Designing a minibinder against a Paenibacillus peptidase

Target, a peptidase from Paenibacillus: MKPIFLTANGLNHQEVVNAFSTMISHYLNMNKAIIITTADKEYKEKNYHAENTYKLLFSMGFKAVDFIDIEFDDPQKLRQYDLIYINGGNPFYLLHHLRNSKTNTILTELRDKSIIVGHSAGAAVLGTSIKHAMMLHPEWNDINIEDFTGLKLIDKVILPHSNRYQELDERVKDLNPILLEDNNYMIF

Starting binder: QMTPSEQLRNLADQLEHMLKTEGINNESSFDDVEGIVKFFSELSPELAAAYEEYLAMKDAGKVSVEGIKEFIESLRAKADEVEAKE

Predicted starting complex, target first:
Amino acid sequence: MKPIFLTANGLNHQEVVNAFSTMISHYLNMNKAIIITTADKEYKEKNYHAENTYKLLFSMGFKAVDFIDIEFDDPQKLRQYDLIYINGGNPFYLLHHLRNSKTNTILTELRDKSIIVGHSAGAAVLGTSIKHAMMLHPEWNDINIEDFTGLKLIDKVILPHSNRYQELDERVKDLNPILLEDNNYMIF
Amino acid sequence: QMTPSEQLRNLADQLEHMLKTEGINNESSFDDVEGIVKFFSELSPELAAAYEEYLAMKDAGKVSVEGIKEFIESLRAKADEVEAKE
């Protein structure tokens, strides 16, 4: 079974980059990586985090690094990759398209074959639910999804950027979430 | 391929998008803003100069949501100046 790597801010902070690089070094045949850019509706692959991650993955020795937008592209392409990086953005938009394209099923099937990296919203969707995002940021649900069930690859709600909240909503605390601070990471 | 004025506008637009979508309110999130400006600084002398201006704002103790909004507007003003010469 390959690891799941969670980050809130992505591969921006050197301690996170070092941990990610060390994790990758334990696996043979890390040749192809792909970045799911769907969550940022406006910028997609031009999103700063996506471009930074693209460059960094090449610097780590990946021989191919690609972008995919599962809103329009065929998610079966993911099966060809050793590492799948889910970029951040709008968690409601991302979850909608993960389900609508059946990428959620593909990622579940790839759980033990590929390294899955969740960045911000990309981390949140890997948990049991994103209903915490509805409690904290109802205005982000501009497409009005009603089912907040996550991919359940991790058996907890995941709250990225937890250090940006002075006090958490009590309803969010009641979910007992994983608190993923900006400069931290977690490996499952 | 973007012109220098388009690069300055793109940085301004991405920073504004970041402010609207990423909850920028603390030191670690301000570090992310600096990171994006530094990342783009490699693209052109205009963006390298923009990064120097950002660092000057930081040295002056003016990194805040308001300071970053002012920086965004300065990028757009520079884009207008550069575009007039293109």

All structures and binding effects described here came from computational prediction, and none was measured.

1. The first variant made the changes H17M+E22D in the binder. H17, in helix 1, had hydrogen-bonded to target D40 and rested against D40 and Y43, while the backbone of loop residue E22 had hydrogen-bonded to target R164. Predicted binding was greatly reduced from that of the starting design, and no reliable complex emerged. Methionine cannot replace histidine's hydrogen bond to a carboxylate, which may have mattered, although the two changes were not separated.

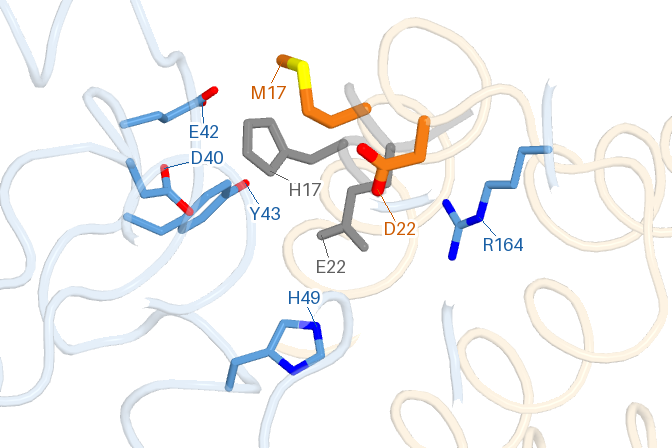
H17M+E22D near target D40, Y43 and R164, with old side chains in gray, new ones in orange and target residues in blue. Only one of the repeated predictions is pictured each time, with dashes for its possible hydrogen bonds; the discussion ignores those that don't recur across predictions.

2. N26Q lengthened a binder loop residue that had hydrogen-bonded to the backbone of target N163. The change was predicted to be neutral, and the starting design was kept. Q26 preserved the bond and also lay against target R164, so the two amides appeared interchangeable in this setting.

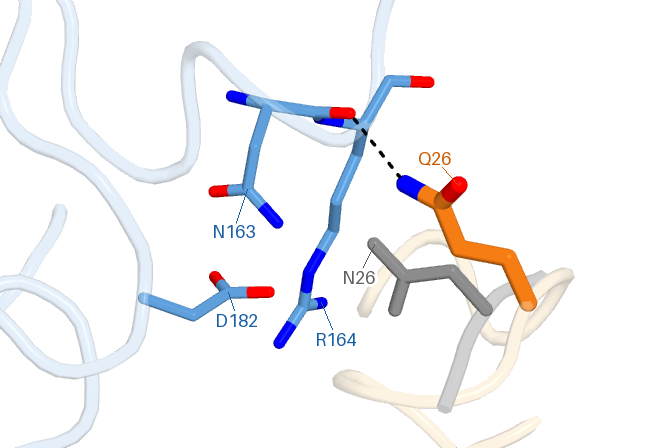
N26Q beside target N163, R164 and D182.

3. The next variant was Q14N+E22H+F39D. Binder Q14, in helix 1, had contacted target Y43 and hydrogen-bonded to the backbone of K46 and Y48. Binder E22 had its backbone bond to target R164, and F39, in helix 2, had covered target Y48, E51, N52 and K55. The predicted effect was strongly negative, with no dependable binding position. The shorter N14 may have fallen short of its partners, and D39 would have replaced a broad ring with a negative charge near target E51.

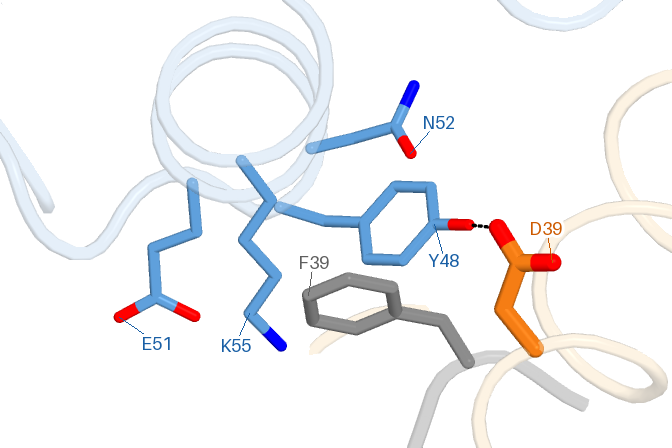
F39D with target Y48, E51, N52 and K55.

4. H17E+D32S+F40I altered the binder's histidine at target D40 and two residues of helix 2. D32 had formed a hydrogen bond with target N9 and a salt bridge with R164, while F40 had only grazed target E51. The variant underperformed the starting design by a wide margin in silico and could not be placed with confidence. Repulsion between the new glutamate and target D40 was a plausible cause, though no change was isolated.

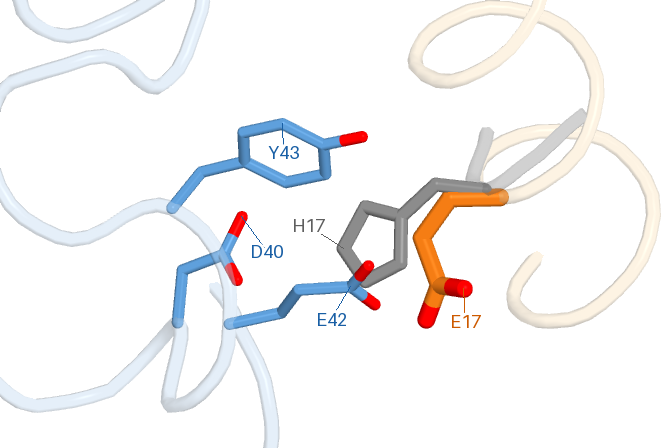
H17E, overlaid on the earlier design's pose, near target D40, E42 and Y43.

5. S28A+G35S+F39L lay entirely in binder helix 2. S28 had hydrogen-bonded to target N163 and D182, G35 had brushed Y48, and F39 had spanned Y48, E51, N52 and K55. Predicted binding was reduced. A28 made no hydrogen bonds, S35 found no lasting partner, and L39 reached only target Y48. Binder N26 also lost its bond to target N163. Losing both a hydroxyl and a wide aromatic surface probably weakened this helix's hold.

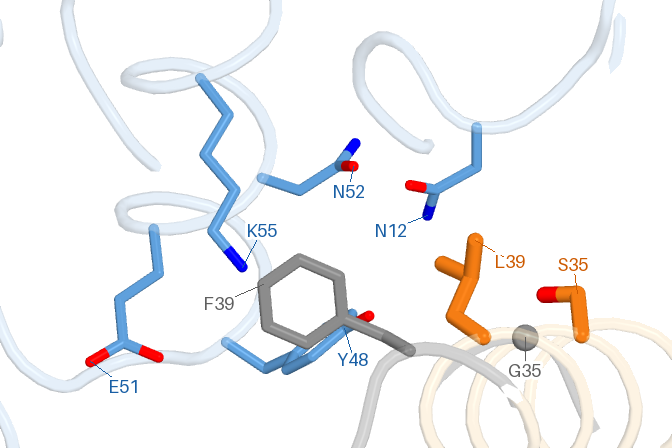
F39L and G35S near target N12, Y48, E51, N52 and K55.

6. G35N+G67A replaced two binder glycines, one in helix 2 that skimmed target Y48 and one in helix 4 with no steady target contact. The pair was predicted to be beneficial and became the best design so far. N35 lightly touched target N12 and Y48, A67 stayed off the interface, and binder H17 gained contact with target E42. These modest contacts explained little. Glycine tends to destabilize helices, so a firmer binder fold may have contributed.

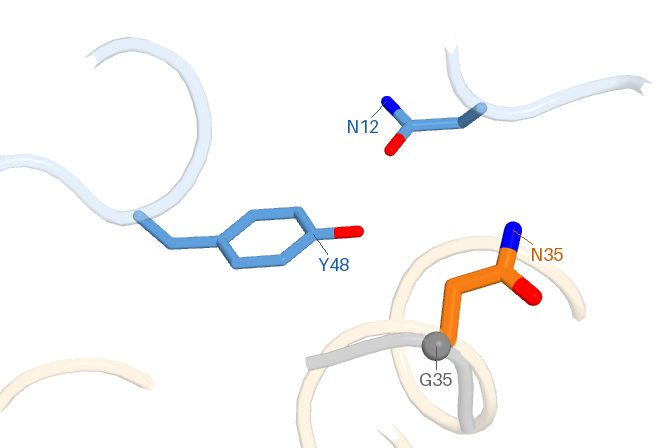
G35N beside target N12 and Y48.

7. On that background came G23Y+N26Q+D32A. In the binder loop, G23 had just reached target R164, and N26 now only brushed N163 and R164. Binder D32 still held its bond to target N9 and its salt bridge to R164. Predicted binding was improved, and all three changes were carried forward. Y23 lay against target H137, R164 and Y165, with a backbone bond to R164, while Q26 hydrogen-bonded to Q166 and the R164 backbone. A32 kept only faint contacts. Binder S28 traded its hold on target D182 for a bond to the N163 backbone, and N35 settled against target N12. The added loop contacts probably outweighed the lost salt bridge, but the credit belonged to the set.

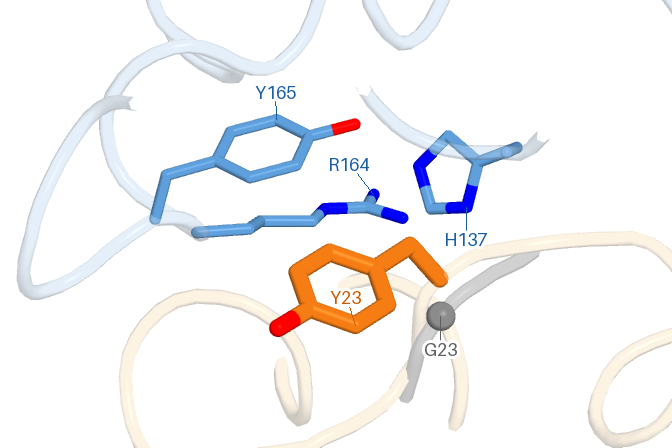
G23Y with target H137, R164 and Y165.

8. D13E+A32L enlarged two marginal binder residues: D13 in helix 1, which grazed target Y43, and A32, which grazed N9 and R164. Predicted binding was essentially unchanged, and neither change was kept. E13 remained peripheral, while L32 reached target H49. Binder E42 gained a salt bridge to target K55 and N35 swapped its packing on N12 for a backbone-directed bond, but S28 lost its bond to N163. Gains and losses may have cancelled.

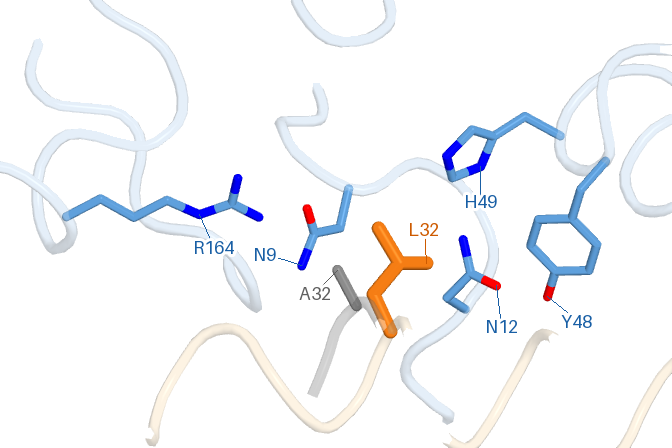
A32L among target N9, N12, Y48, H49 and R164.

9. E22Q+F39H changed binder E22, by then in a salt bridge with target R164, and the phenylalanine covering target Y48, E51, N52 and K55. The pair was predicted to be strongly deleterious. Uncharged Q22 only brushed target W140 and R164, and H39 retained N52 alone. Either the missing charge or the smaller, more polar ring could have been responsible.

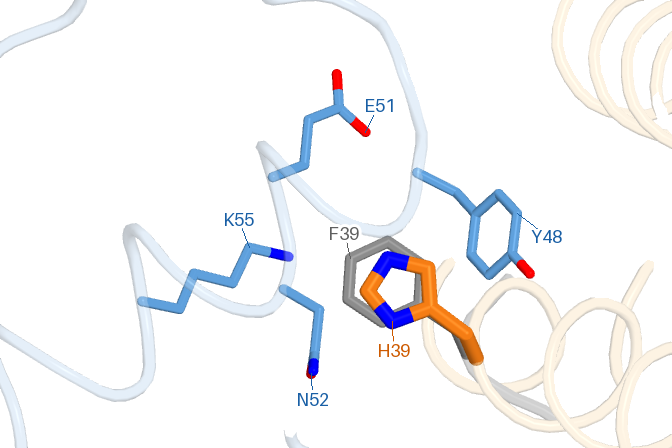
F39H facing target Y48, E51, N52 and K55.

10. D13E+E22L+S28A involved the binder's light contact with target Y43, its salt bridge to R164 and its hydrogen bond to the N163 backbone, respectively. This variant fell far below the best design so far in silico, yielding no trustworthy complex. D13E had been tolerated in variant 8, so the likelier cause was stripping polar groups from two residues that held the target's N163–R164 segment.

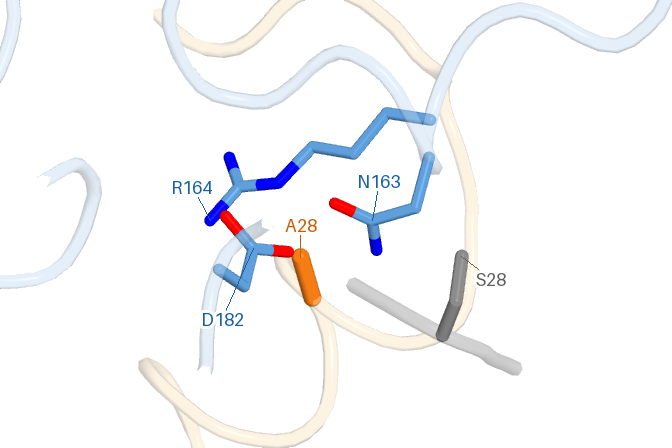
S28A, overlaid on the earlier design's pose, near target N163, R164 and D182.

11. I36A trimmed a residue in binder helix 2 that had rested on target Y48. The predicted effect was positive, making this the best design so far. A36 still contacted Y48, and the backbone bond to target R164 passed from binder Y23 to E22. A methyl group was apparently enough here. Alanine may have let the helix sit more comfortably against the tyrosine, and it also favors helices more than β-branched isoleucine does.

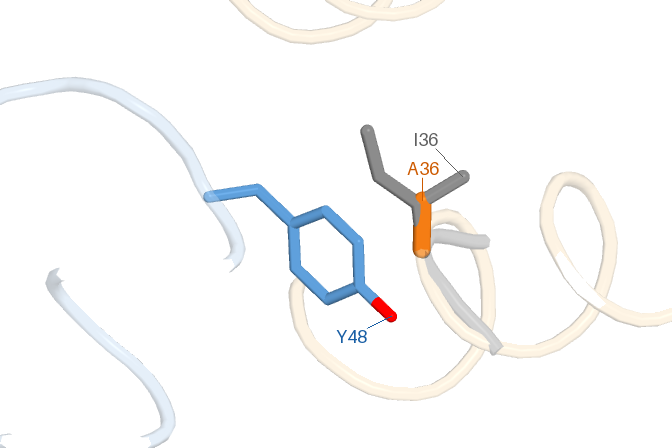
I36A next to target Y48.

12. The following variant was H17Y+Y23A+A36L. Binder H17 had hydrogen-bonded to target D40 and E42 and contacted Y43. Binder Y23 had lain across target H137, W140, R164 and Y165, and A36 had met Y48. Predicted binding dropped sharply, and the model gave no convincing arrangement. Possible reasons were a ring too long for position 17, lost aromatic surface at 23 and renewed bulk at 36, but their shares could not be separated.

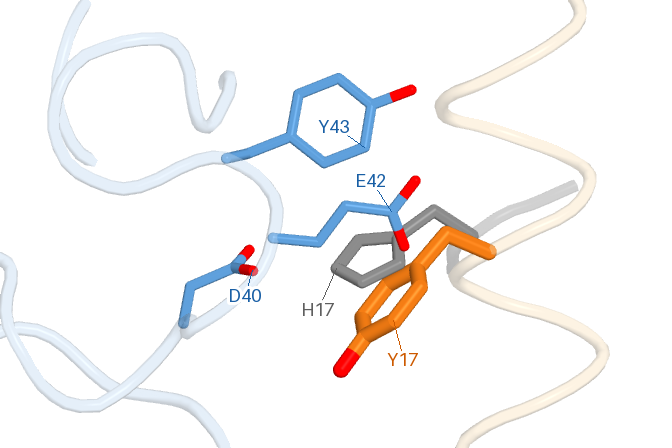
H17Y, overlaid on the earlier design's pose, near target D40, E42 and Y43.

13. F39Y+F40E changed neighboring binder phenylalanines. Both had contacted target Y48, and F39 had also reached E51, N52 and K55. The variant underperformed heavily in silico. Y39 kept its contacts apart from N52, whereas E40 left Y48 and put a negative charge close to target E51. Several backbone hydrogen bonds also shifted, mostly around the binder loop. Charge repulsion and lost packing were reasonable explanations, though the tyrosine's own effect remained unknown.

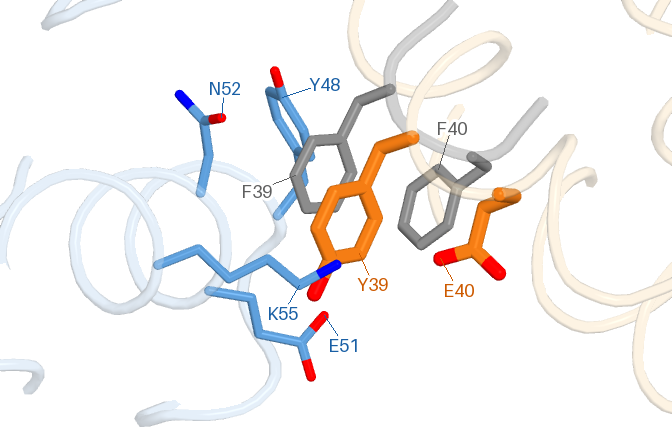
F39Y+F40E with target Y48, E51, N52 and K55.

14. I24L+N35M+F40L replaced binder loop residue I24, which grazed target R164, along with N35, on target N12, and F40, on target Y48. Predicted binding was reduced. L24 and M35 made much the same contacts as their predecessors, but L40 no longer held any target residue. Binder Y23 and N25 gained bonds to target R164 as E22 lost one. The result suggested, without isolating it, that leucine lacked the reach of phenylalanine at position 40.

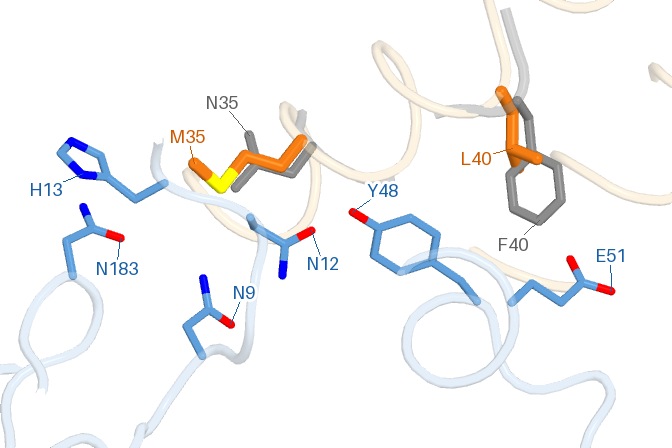
N35M and F40L near target N12, Y48 and E51.

15. N25V+E42D changed two binder loop residues. N25 had only skimmed target R164, and E42 had no persistent target contact. The variant outperformed the best design so far in silico and took its place. Neither V25 nor D42 steadily touched the target, so the contacts did not explain the gain. An effect on the binder's loop shapes was one possibility.

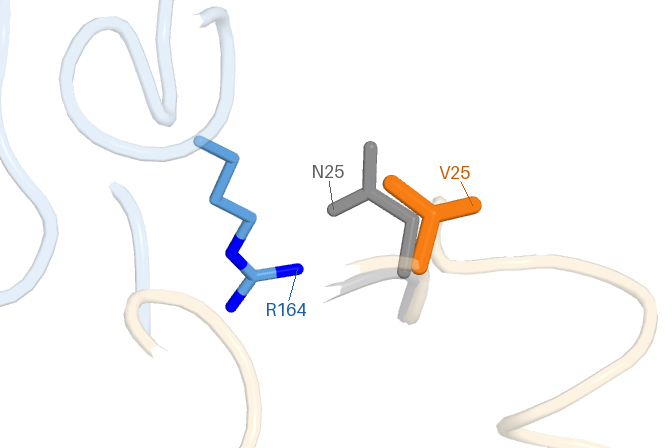
N25V near target R164.

16. D13E was tried alone, at a binder residue whose backbone now hydrogen-bonded to target Y43. It was predicted to be neutral and was not retained. E13 made the same bond, as might be expected when a contact uses the main chain and the side chain keeps its charge.

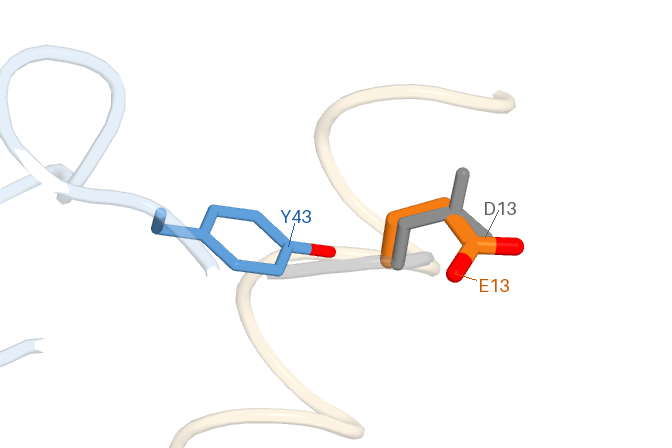
D13E beside target Y43.

17. Q26P replaced the binder glutamine that had hydrogen-bonded to target Q166 and the R164 backbone. The change was predicted to be deleterious. P26 had no stable target contact, and binder S28 lost two backbone-mediated bonds to target N163 while gaining a different one. New contacts from binder Y23 and V25 to target R164 did not compensate. Unlike asparagine and glutamine, proline cannot donate a hydrogen bond, and its rigidity may also have reshaped the loop.

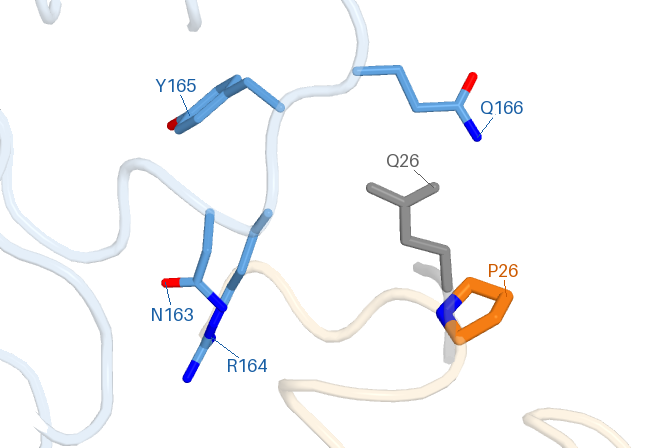
Q26P near target N163, R164, Y165 and Q166.

18. S28K+A32M put long side chains into binder helix 2. S28 had made two hydrogen bonds with target N163, and A32 had lightly touched N9, Y48 and R164. The predicted effect was strongly negative. K28 leaned on N163 without those bonds, and M32 reached target H49. Despite a few new contacts elsewhere, binder M18 lost its packing on target Y48 and N35 its packing on N12. Because leucine at 32 had been tolerated in variant 8, the loss of the small, hydrogen-bonding serine seemed the likelier cause.

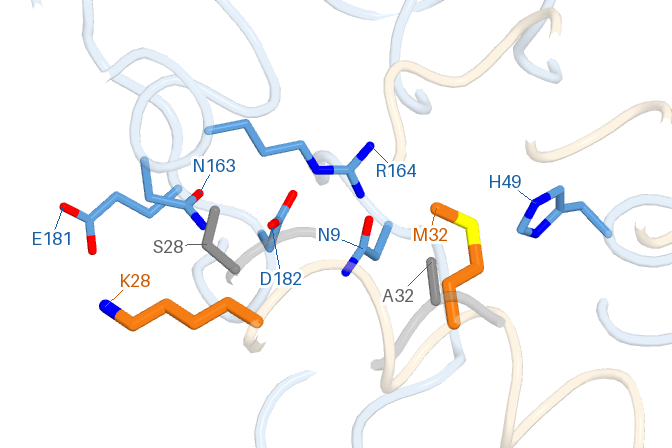
S28K+A32M near target N9, H49, N163, R164 and D182.

The best design overall was variant 15, whose predicted binding was greatly improved over the start and whose modelled interface was confident. It carried G23Y+N25V+N26Q+D32A+G35N+I36A+E42D+G67A.

Final binder: QMTPSEQLRNLADQLEHMLKTEYIVQESSFDAVENAVKFFSDLSPELAAAYEEYLAMKDAGKVSVEAIKEFIESLRAKADEVEAKE

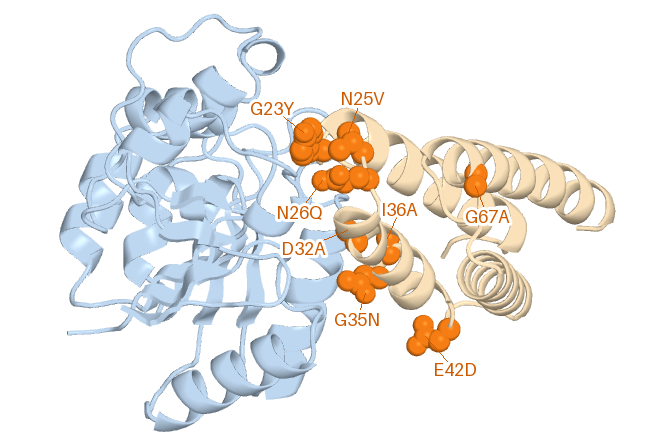
The final complex, with the target in pale blue, the binder in pale orange and side chains that differ from the start as orange spheres.

The predictions favored a binder that held three parts of this target. At the target's D40–K46 loop, they favored H17 bonded to D40 and Q14 reaching the backbone of K46 and Y48. Around target Y48, they favored nonpolar packing from binder M18, a small A36 and phenylalanines at 39 and 40, with F39 extending over E51, N52 and K55. Along the target's N163–Q166 segment, they favored glutamate at binder position 22, a broad tyrosine at 23, a hydrogen-bonding amide at 26 and a small hydroxyl at 28. Binder S29 added contact with target R164 and N35 with N12, while the original salt bridge from position 32 was dispensable in the redesigned binder.

The predictions disfavored proline at binder position 26, acidic side chains facing target D40 or E51, and smaller replacements for the two phenylalanines. Every variant that replaced H17, E22 or S28 also had lower predicted binding. Apart from the proline, these warnings came from combined changes, so they were less certain for any single residue.